# Nanobody variants against YeeF

Target, bacterial YeeF: MGWSFPKGGGEINGRNYSQHALERMAPDTPEVKATLTSRAIKKAEKLGYKPQIKEFSDFIKKYVDPRNIPPSVIEDAIMNTKKTPGNRSGTYVHETKDVKVIINEAGDVITVIPK

Starting nanobody, numbered sequentially along the chain: QVQLVESGGGVVQPGRSLRLSCAASGFTFSLYNMGWYRQAPGKQRELVARIDSSSGSTNYADSVKGRFTISRDNSKNTMYLQMNSLKPEDTAVYYCAAGLDIDGDDDYSYWGQGTQVTVSS

Modelled complex:
């Protein structure tokens, strides 16, 4: 049974996750990387990054980052650390040795940054 | 080759002002989110102020709100930090940082060498 990372995000055990959070939680397999590369290219083009400039390759490299992170690791971070204010208004950070989890005020996971 | 070069640091008395500049090269400046971080001896590096590439939206650390102003001039590939009403607690090395925004996480890829700001009587 493969990992699901639908466009628009998803819900796991009553918690909403953004599309990119699920993408970073995905297994590091060639099939996952191919899907993420296709998505990253389309997103870079919508943001105006032309393929021949450095920003395009930098975006692809940063976006395609599957780290095989189970939901239990995310939940542990949220439940067992104190949140601190995020860099953007309305966001908060839960950080462990292994992961930084960004949530909004509703507790939705906005992004996951593996360590 | 990406470069971020800070300038404008120095030694000043409390209550005075400084203006820091960050000159950028080697990337398309207008596409990058920018930020100022600082690090005092024995402390972790902390965000001071940030400014978005697209919206121009800014955020500040609580300790500097009302005193510091971040701005950018895309025509000069330069970011600025106007620091008013300086306090000894503002003493630190100040770093500029740049990065592409994936999903709002301000994960900066490029960092400058830093400029020292010392506020002492």
């Amino acid at each position: 049974m493969g990992w699901s990372f639908p466009k628009g995000g998803g819900e796991i055990n009553g918690r909403n996750y953004s599309q990119h959070a699920l993408e970073r939680m995905a297994p590091d397999t060639p099939e996952v990387k191919a899907t993420l590369t296709s998505r990253a290219i389309k997103k870079a083009e919508k943001l105006g990054y032309k393929p021949q400039i450095k920003e395009f390759s930098d975006f692809i490299k940063k976006y395609v980052d599957p780290r095989n992170i189970p939901p239990s690791v995310i939940e542990d971070a949220i439940m067992n650390t104190k949140k601190t204010p995020g860099n953007r208004s309305g966001t908060y950070v839960h950080e462990t040795k292994d992961v930084k989890v960004i949530i909004n005020e509703a507790g939705d996971v906005i992004t996951v940054i593996p360590k | 080759q990406v470069q971020l070069v800070e300038s404008g640091g120095g030694v000043v008395q409390p209550g005075r002002s400084l203006r820091l500049s960050c000159a950028a090269s080697g990337f398309t400046f207008s596409l990058y989110n920018m930020g100022w971080y600082r690090q005092a001896p024995g402390k972790q590096r902390e965000l001071v102020a940030r400014i978005d590439s697209s919206s121009g939206s800014t955020n500040y650390a609580d300790s500097v709100k009302g005193r510091f102003t971040i701005s950018r001039d895309n025509s000069k590939n330069t970011m600025y930090l106007q620091m008013n009403s300086l306090k000894p607690e503002d003493t630190a090395v100040y770093y500029c940082a740049a990065g592409l925004d994936i999903d709002g996480d301000d994960d900066y890829s490029y960092w400058g060498q830093g400029t020292q700001v010392t506020v002492s009587s």

All structures and binding effects described here were computed, not measured.

## D105Y

Asp105, in the binder's CDR3, lay against target Ile113. With tyrosine in its place, predicted binding was much stronger, and the variant became the baseline. The ring kept Ile113, reached target Gly86, Asn87, Arg88, Thr91, Ile102 and Thr111, and the residue hydrogen-bonded to the Asn87 backbone. It probably filled a partly hydrophobic hollow for which aspartate was too short and too polar.

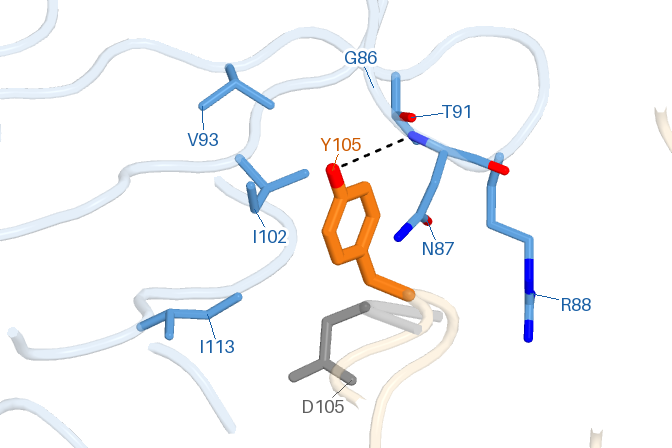
D105Y, with the old side chain gray, the new one orange, and target residues including Asn87, Thr91, Ile102 and Ile113 blue. Throughout, dashed lines are the polar contacts of just the one model drawn; only those that persist from model to model count as bonds in the text.

## D103G + Y108F

In CDR3, Asp103 rested on target His20, while Tyr108 only grazed target Lys62. The modelled interface improved, and both edits were carried forward. Gly103 made only light contact around His20, and Phe108 settled against target Asn87. Shedding polar groups may have made the loop easier to bury, but the contributions of the two edits could not be separated.

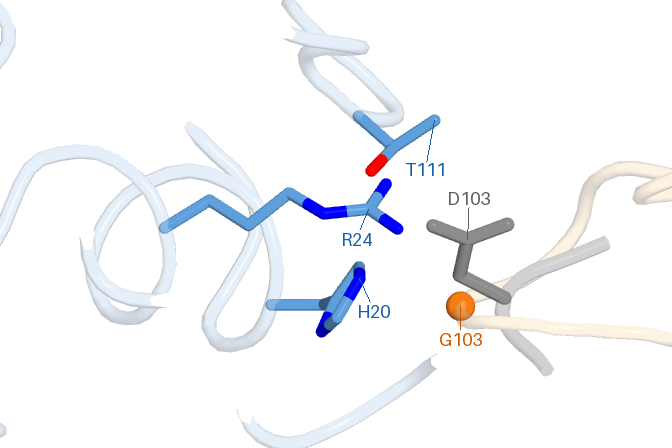
D103G beside target His20, Arg24 and Thr111.

## T28I

Thr28 in CDR1 hydrogen-bonded to target Glu55 through both its side chain and its backbone. Isoleucine left predicted binding essentially unchanged, so the baseline stayed. Ile28 kept the backbone bond and leaned on target Ile53 and Glu55, which perhaps offset the loss of the hydroxyl's bond.

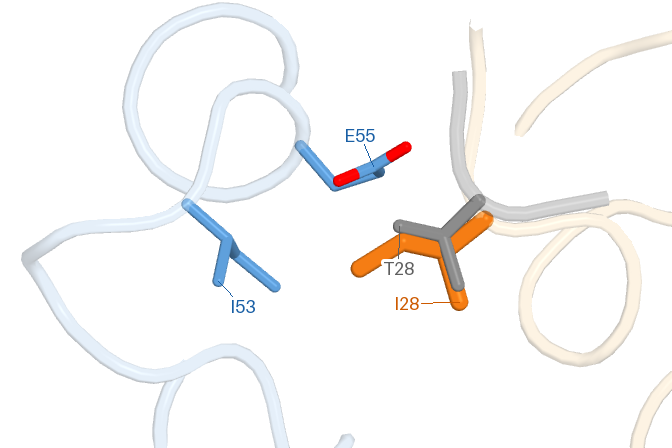
T28I with target Ile53 and Glu55.

## N33D + S109A

Asn33 in CDR1 had no consistent partner on the target, and Ser109 in CDR3 merely brushed target Lys62. The pair was strongly disfavored by the calculation and was dropped. The nanobody could no longer be placed reliably. The old contacts were too slight to explain this, though an effect on loop shape or charge was possible.

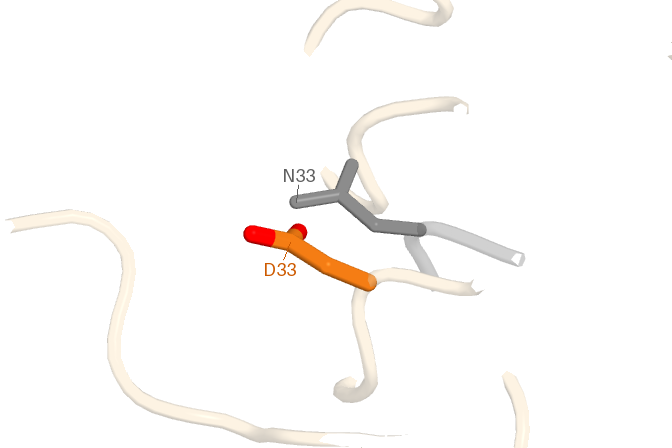
N33D, with no target residue near enough to be drawn.

## Y105G

This edit removed the CDR3 ring that lay among target Gly86, Asn87, Arg88, Thr91, Ile102 and Ile113. Predicted binding was much weaker, and Tyr105 was retained. Glycine made only marginal contact with target Arg88 and Thr111, and the bond to the Asn87 backbone was gone. As with aspartate, a small residue seemed to leave the hollow unfilled.

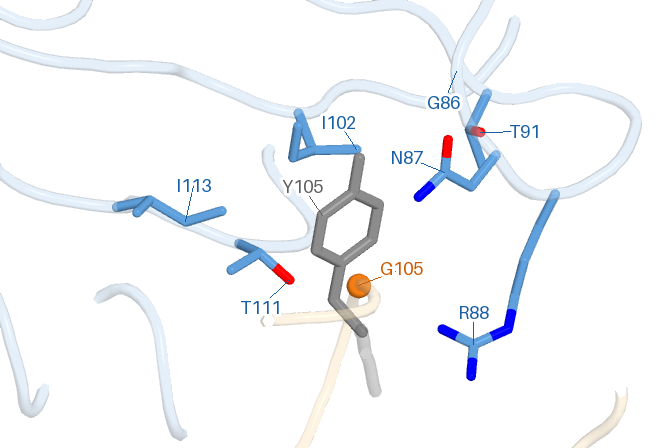
Y105G among target residues including Asn87, Arg88, Thr91 and Ile113.

## Y32D

Tyr32 in CDR1 lay against target Glu55 and hydrogen-bonded to target Asp58. The modelled interface deteriorated sharply with aspartate, which was not kept. Asp32 made neither contact and put a negative charge near Glu55, so repulsion from this acidic helix face probably compounded the loss.

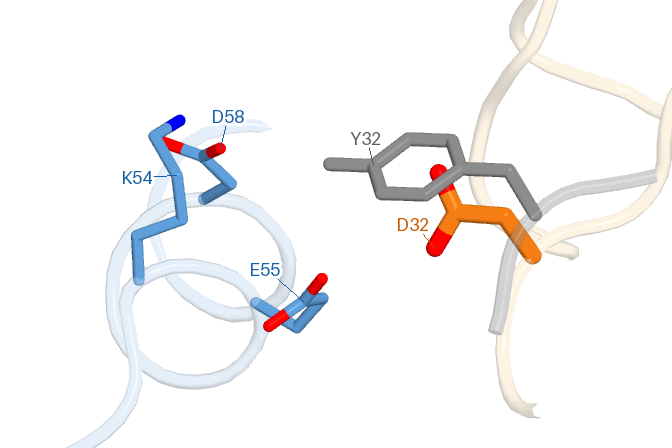
Y32D near target Lys54, Glu55 and Asp58.

## L100E + Y105D

Leu100 in CDR3 sat on target Glu55, Asp58 and Phe59, while Tyr105 occupied its hollow beside target Asn87. Making both acidic was expected to reduce affinity greatly, and the baseline stood. No dependable binding mode emerged. Aspartate had already compared poorly with tyrosine at 105, and Glu100 would have faced acidic neighbors, although its own cost was not isolated.

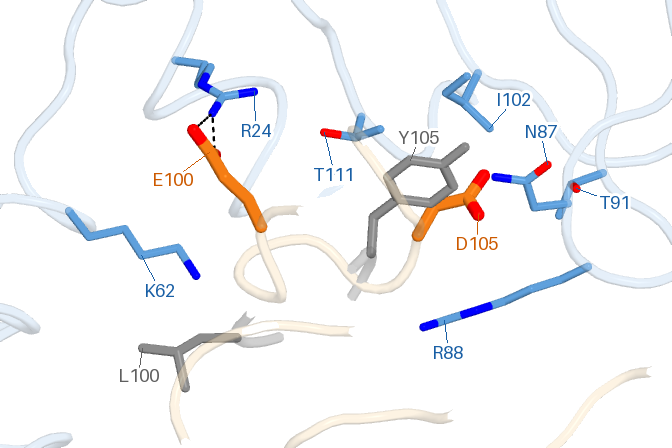
L100E + Y105D, with target residues including Arg24, Lys62, Asn87 and Arg88.

## Y32P + F108Y

Binder Tyr32 engaged target Glu55 and Asp58, and binder Phe108 touched target Asn87. The calculation heavily disfavored this variant, so neither edit was adopted. Its position on the target was uncertain. Proline could not supply tyrosine's hydrogen bond and may have distorted CDR1, but the restored hydroxyl at 108 could also have contributed.

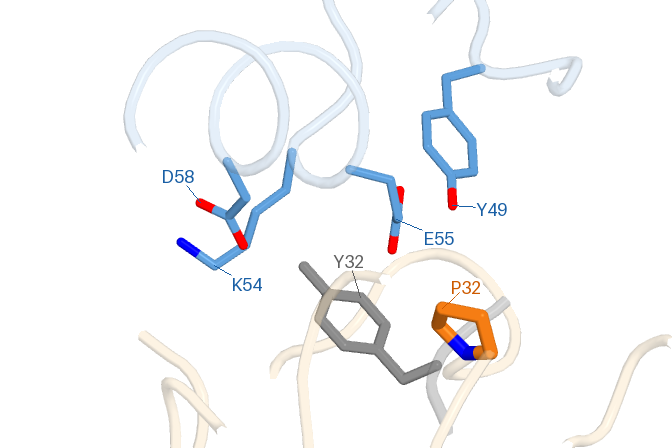
Y32P superimposed on the baseline's pose, with target Tyr49, Lys54, Glu55 and Asp58.

## G104W

Gly104 in CDR3 only skimmed target Arg88 and Ile110. Tryptophan was expected to hurt binding badly, and glycine stayed. The indole found target His20 and Tyr63, but the salt bridge between binder Asp101 and target Arg88 disappeared. Accommodating so much bulk apparently shifted the loop, at a cost the new packing could not repay.

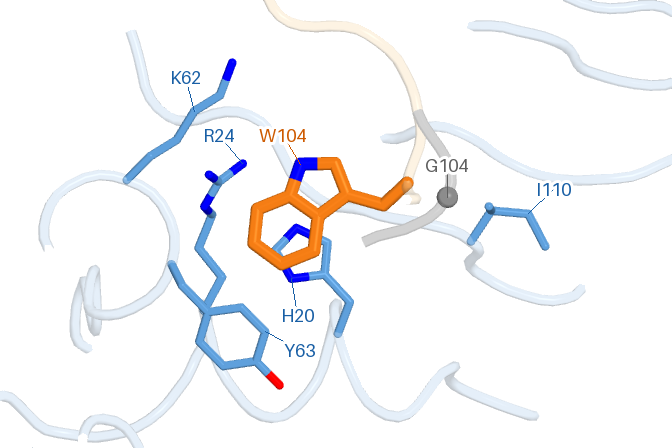
G104W with target His20, Arg24, Lys62, Tyr63 and Ile110.

## L100V + Y105I

Beta-branched residues replaced binder Leu100, which met target Glu55, Asp58 and Phe59, and binder Tyr105, which bonded to the backbone of target Asn87. Predicted binding became far weaker, and the variant was set aside. There was no trustworthy complex to inspect. Hydrophobicity alone seemed insufficient: valine has less reach than leucine, and isoleucine lacks tyrosine's flat ring and hydroxyl.

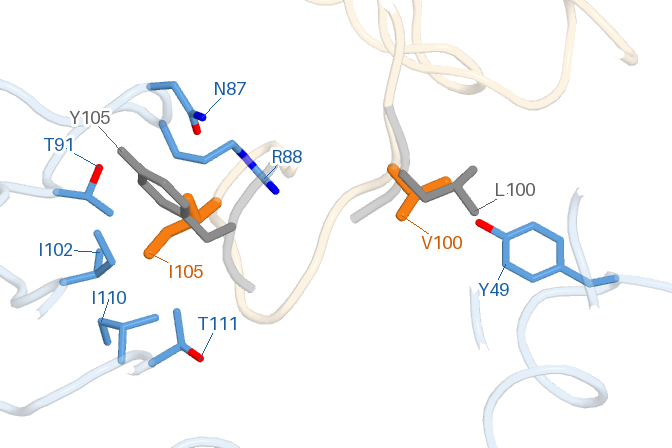
L100V + Y105I overlaid on the baseline's pose, with target residues including Tyr49, Asn87, Thr91 and Ile102.

## Y32Q + D106Y

Binder Tyr32 contacted target Glu55 and Asp58. Asp106 in CDR3 lay along target Asn87 and Arg88, with a backbone hydrogen bond to the first and a salt bridge to the second. The pair was favored by the calculation and became the baseline.

Gln32 hydrogen-bonded to Glu55, while Tyr106 gave up the salt bridge but kept the packing and the backbone bond. Binder Arg50 no longer sat close to the like-charged Arg88 and now bonded to the Asn87 backbone. The gain could have come from either site, or from relieving that repulsion.

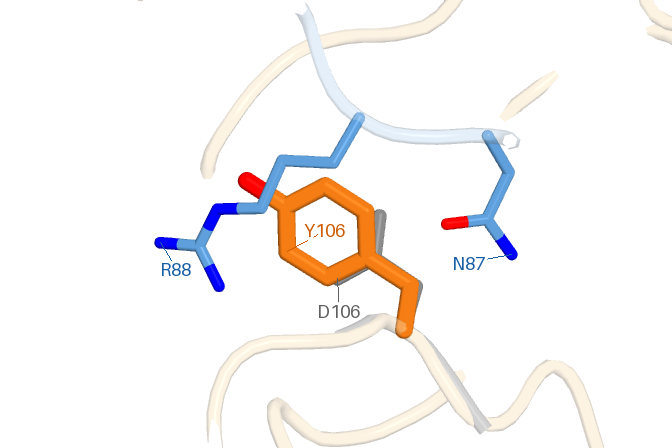
D106Y against target Asn87 and Arg88.

## R50K + D101G

Arg50 in CDR2 bonded to the backbone of target Asn87, and Asp101 in CDR3 paired with target Arg88. Together the edits were expected to reduce affinity severely, and both were discarded. The prediction did not settle on a clear pose. Glycine removed the remaining salt bridge to Arg88 and may have loosened CDR3, while lysine may not have matched arginine's hydrogen-bonding geometry.

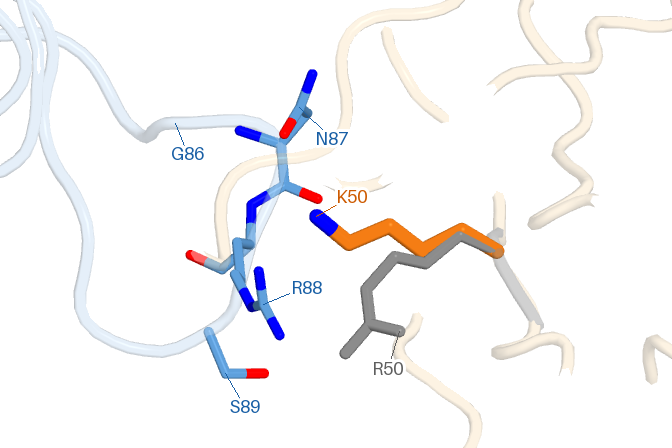
R50K placed on the baseline's pose, with target Gly86, Asn87, Arg88 and Ser89.

## G103D + Y106D

These edits restored two starting aspartates. Binder Gly103 had lightly touched target His20, Tyr63, Ile110 and Thr111, and binder Tyr106 had rested on target Asn87 and Arg88. The modelled interface deteriorated, leaving the baseline in place.

Asp103 hydrogen-bonded to His20 and Thr111 and formed a salt bridge with target Arg24, and Asp106 paired again with Arg88. However, binder Arg50 lost its bond to Asn87 and was back near Arg88, and binder Phe108 came off Asn87. The added polar contacts probably did not cover these losses and the cost of stripping water from the carboxylates.

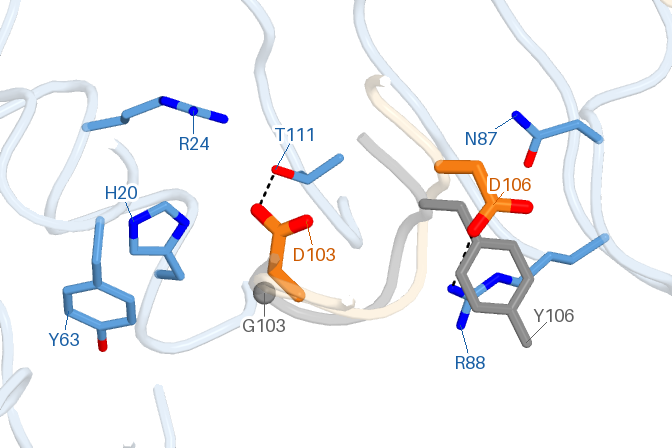
G103D + Y106D with target residues including His20, Arg24, Asn87, Arg88 and Thr111.

## Y105A + Y106R

Binder Tyr105 filled the hollow by target Thr91, Ile102 and Ile113, and its neighbor Tyr106 covered target Asn87 and Arg88. This variant had much weaker predicted binding and went no further. Its placement was too uncertain to assign contacts. Alanine presumably emptied the hollow as glycine had, and Arg106 may have been repelled by Arg88.

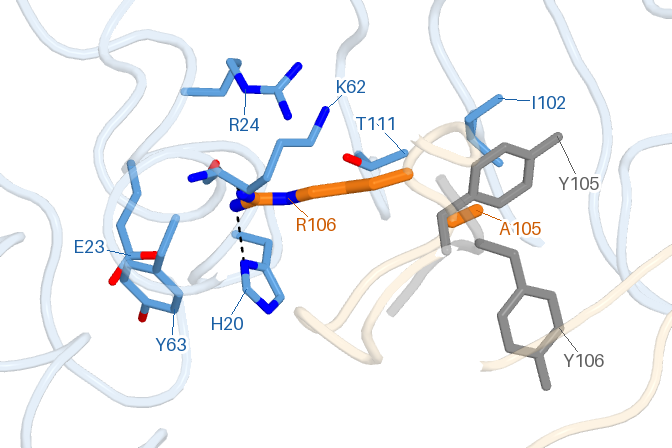
Y105A + Y106R, with target residues including His20, Arg24, Tyr63 and Ile102.

## G103L + G104A

Binder Gly103 made glancing contacts around target His20, and the backbone of Gly104 hydrogen-bonded to target Arg88 in this baseline. Adding side chains at both was strongly disfavored by the calculation, so the glycines remained. No convincing pose was found. The turn may have needed glycine's compactness or backbone freedom, especially at 104, since 103 had previously accommodated aspartate.

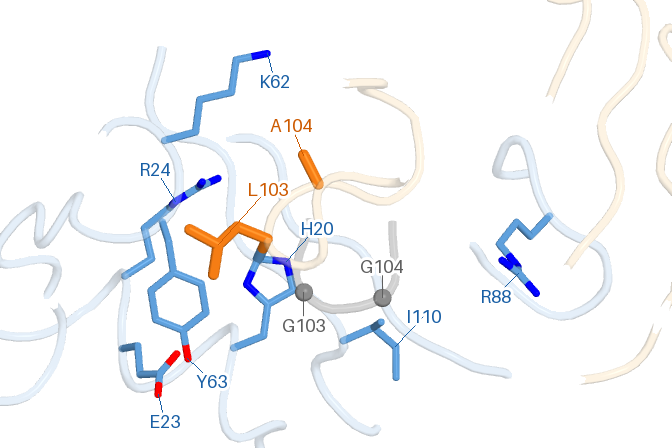
G103L + G104A, with target residues including His20, Tyr63, Arg88 and Ile110.

## Q32Y + D101E

Binder Gln32 hydrogen-bonded to target Glu55, and binder Asp101 held the salt bridge to target Arg88. The combination was expected to hurt binding greatly and was not taken up. Yet Tyr32 recovered its contacts with target Glu55 and Asp58, Glu101 kept the bridge, and binder Tyr106 gained a hydrogen bond to Arg88. The contacts did not explain the result. Because earlier baselines had carried Tyr32, strain from the longer glutamate was plausible, though it was not tested alone.

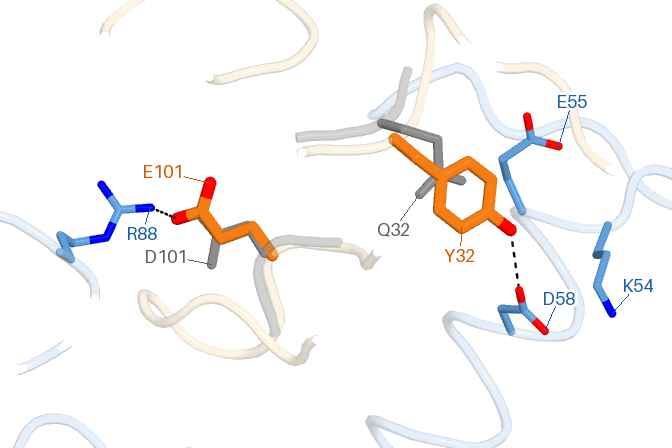
Q32Y + D101E with target Lys54, Glu55, Asp58 and Arg88.

## Y32Q + D103G + D105Y + D106Y + Y108F

The best design overall was the baseline established by Y32Q + D106Y. It carried these five edits, its interface was modelled with confidence, and its predicted binding was much stronger than that of the starting nanobody.

Final sequence: QVQLVESGGGVVQPGRSLRLSCAASGFTFSLQNMGWYRQAPGKQRELVARIDSSSGSTNYADSVKGRFTISRDNSKNTMYLQMNSLKPEDTAVYYCAAGLDIGGYYDFSYWGQGTQVTVSS

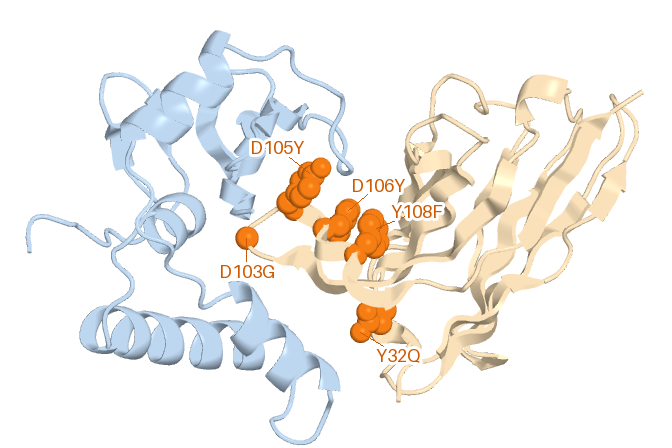
The final complex, with the target pale blue, the binder pale orange, and side chains that differ from the start as orange spheres.

## What the predictions favored against YeeF

CDR3 carried most of the modelled interface. The clearest preference was for tyrosine at binder position 105, seated against target Thr91, Ile102 and Ile113 and bonded to the Asn87 backbone. Around it, the favored design had Asp101 paired with target Arg88, glycines at 103 and 104, and aromatic residues at 106 and 108 against target Asn87, whose backbone also bonded to binder Arg50. Of these positions, only 104 and 105 were tested singly.

On the target's helical surface, binder Leu100 and Ile102 supplied hydrophobic packing around target Phe59. Target Glu55 and Asp58 suited neutral hydrogen-bond donors, such as the binder's Tyr110 and glutamine or tyrosine at 32, while position 28 accepted threonine or isoleucine about equally.

The predictions argued against an acid at 32, bulk at 104 and small residues at 105. They also disfavored every paired variant that altered Leu100 or Asp101, even conservatively, and did not reliably reward extra salt bridges.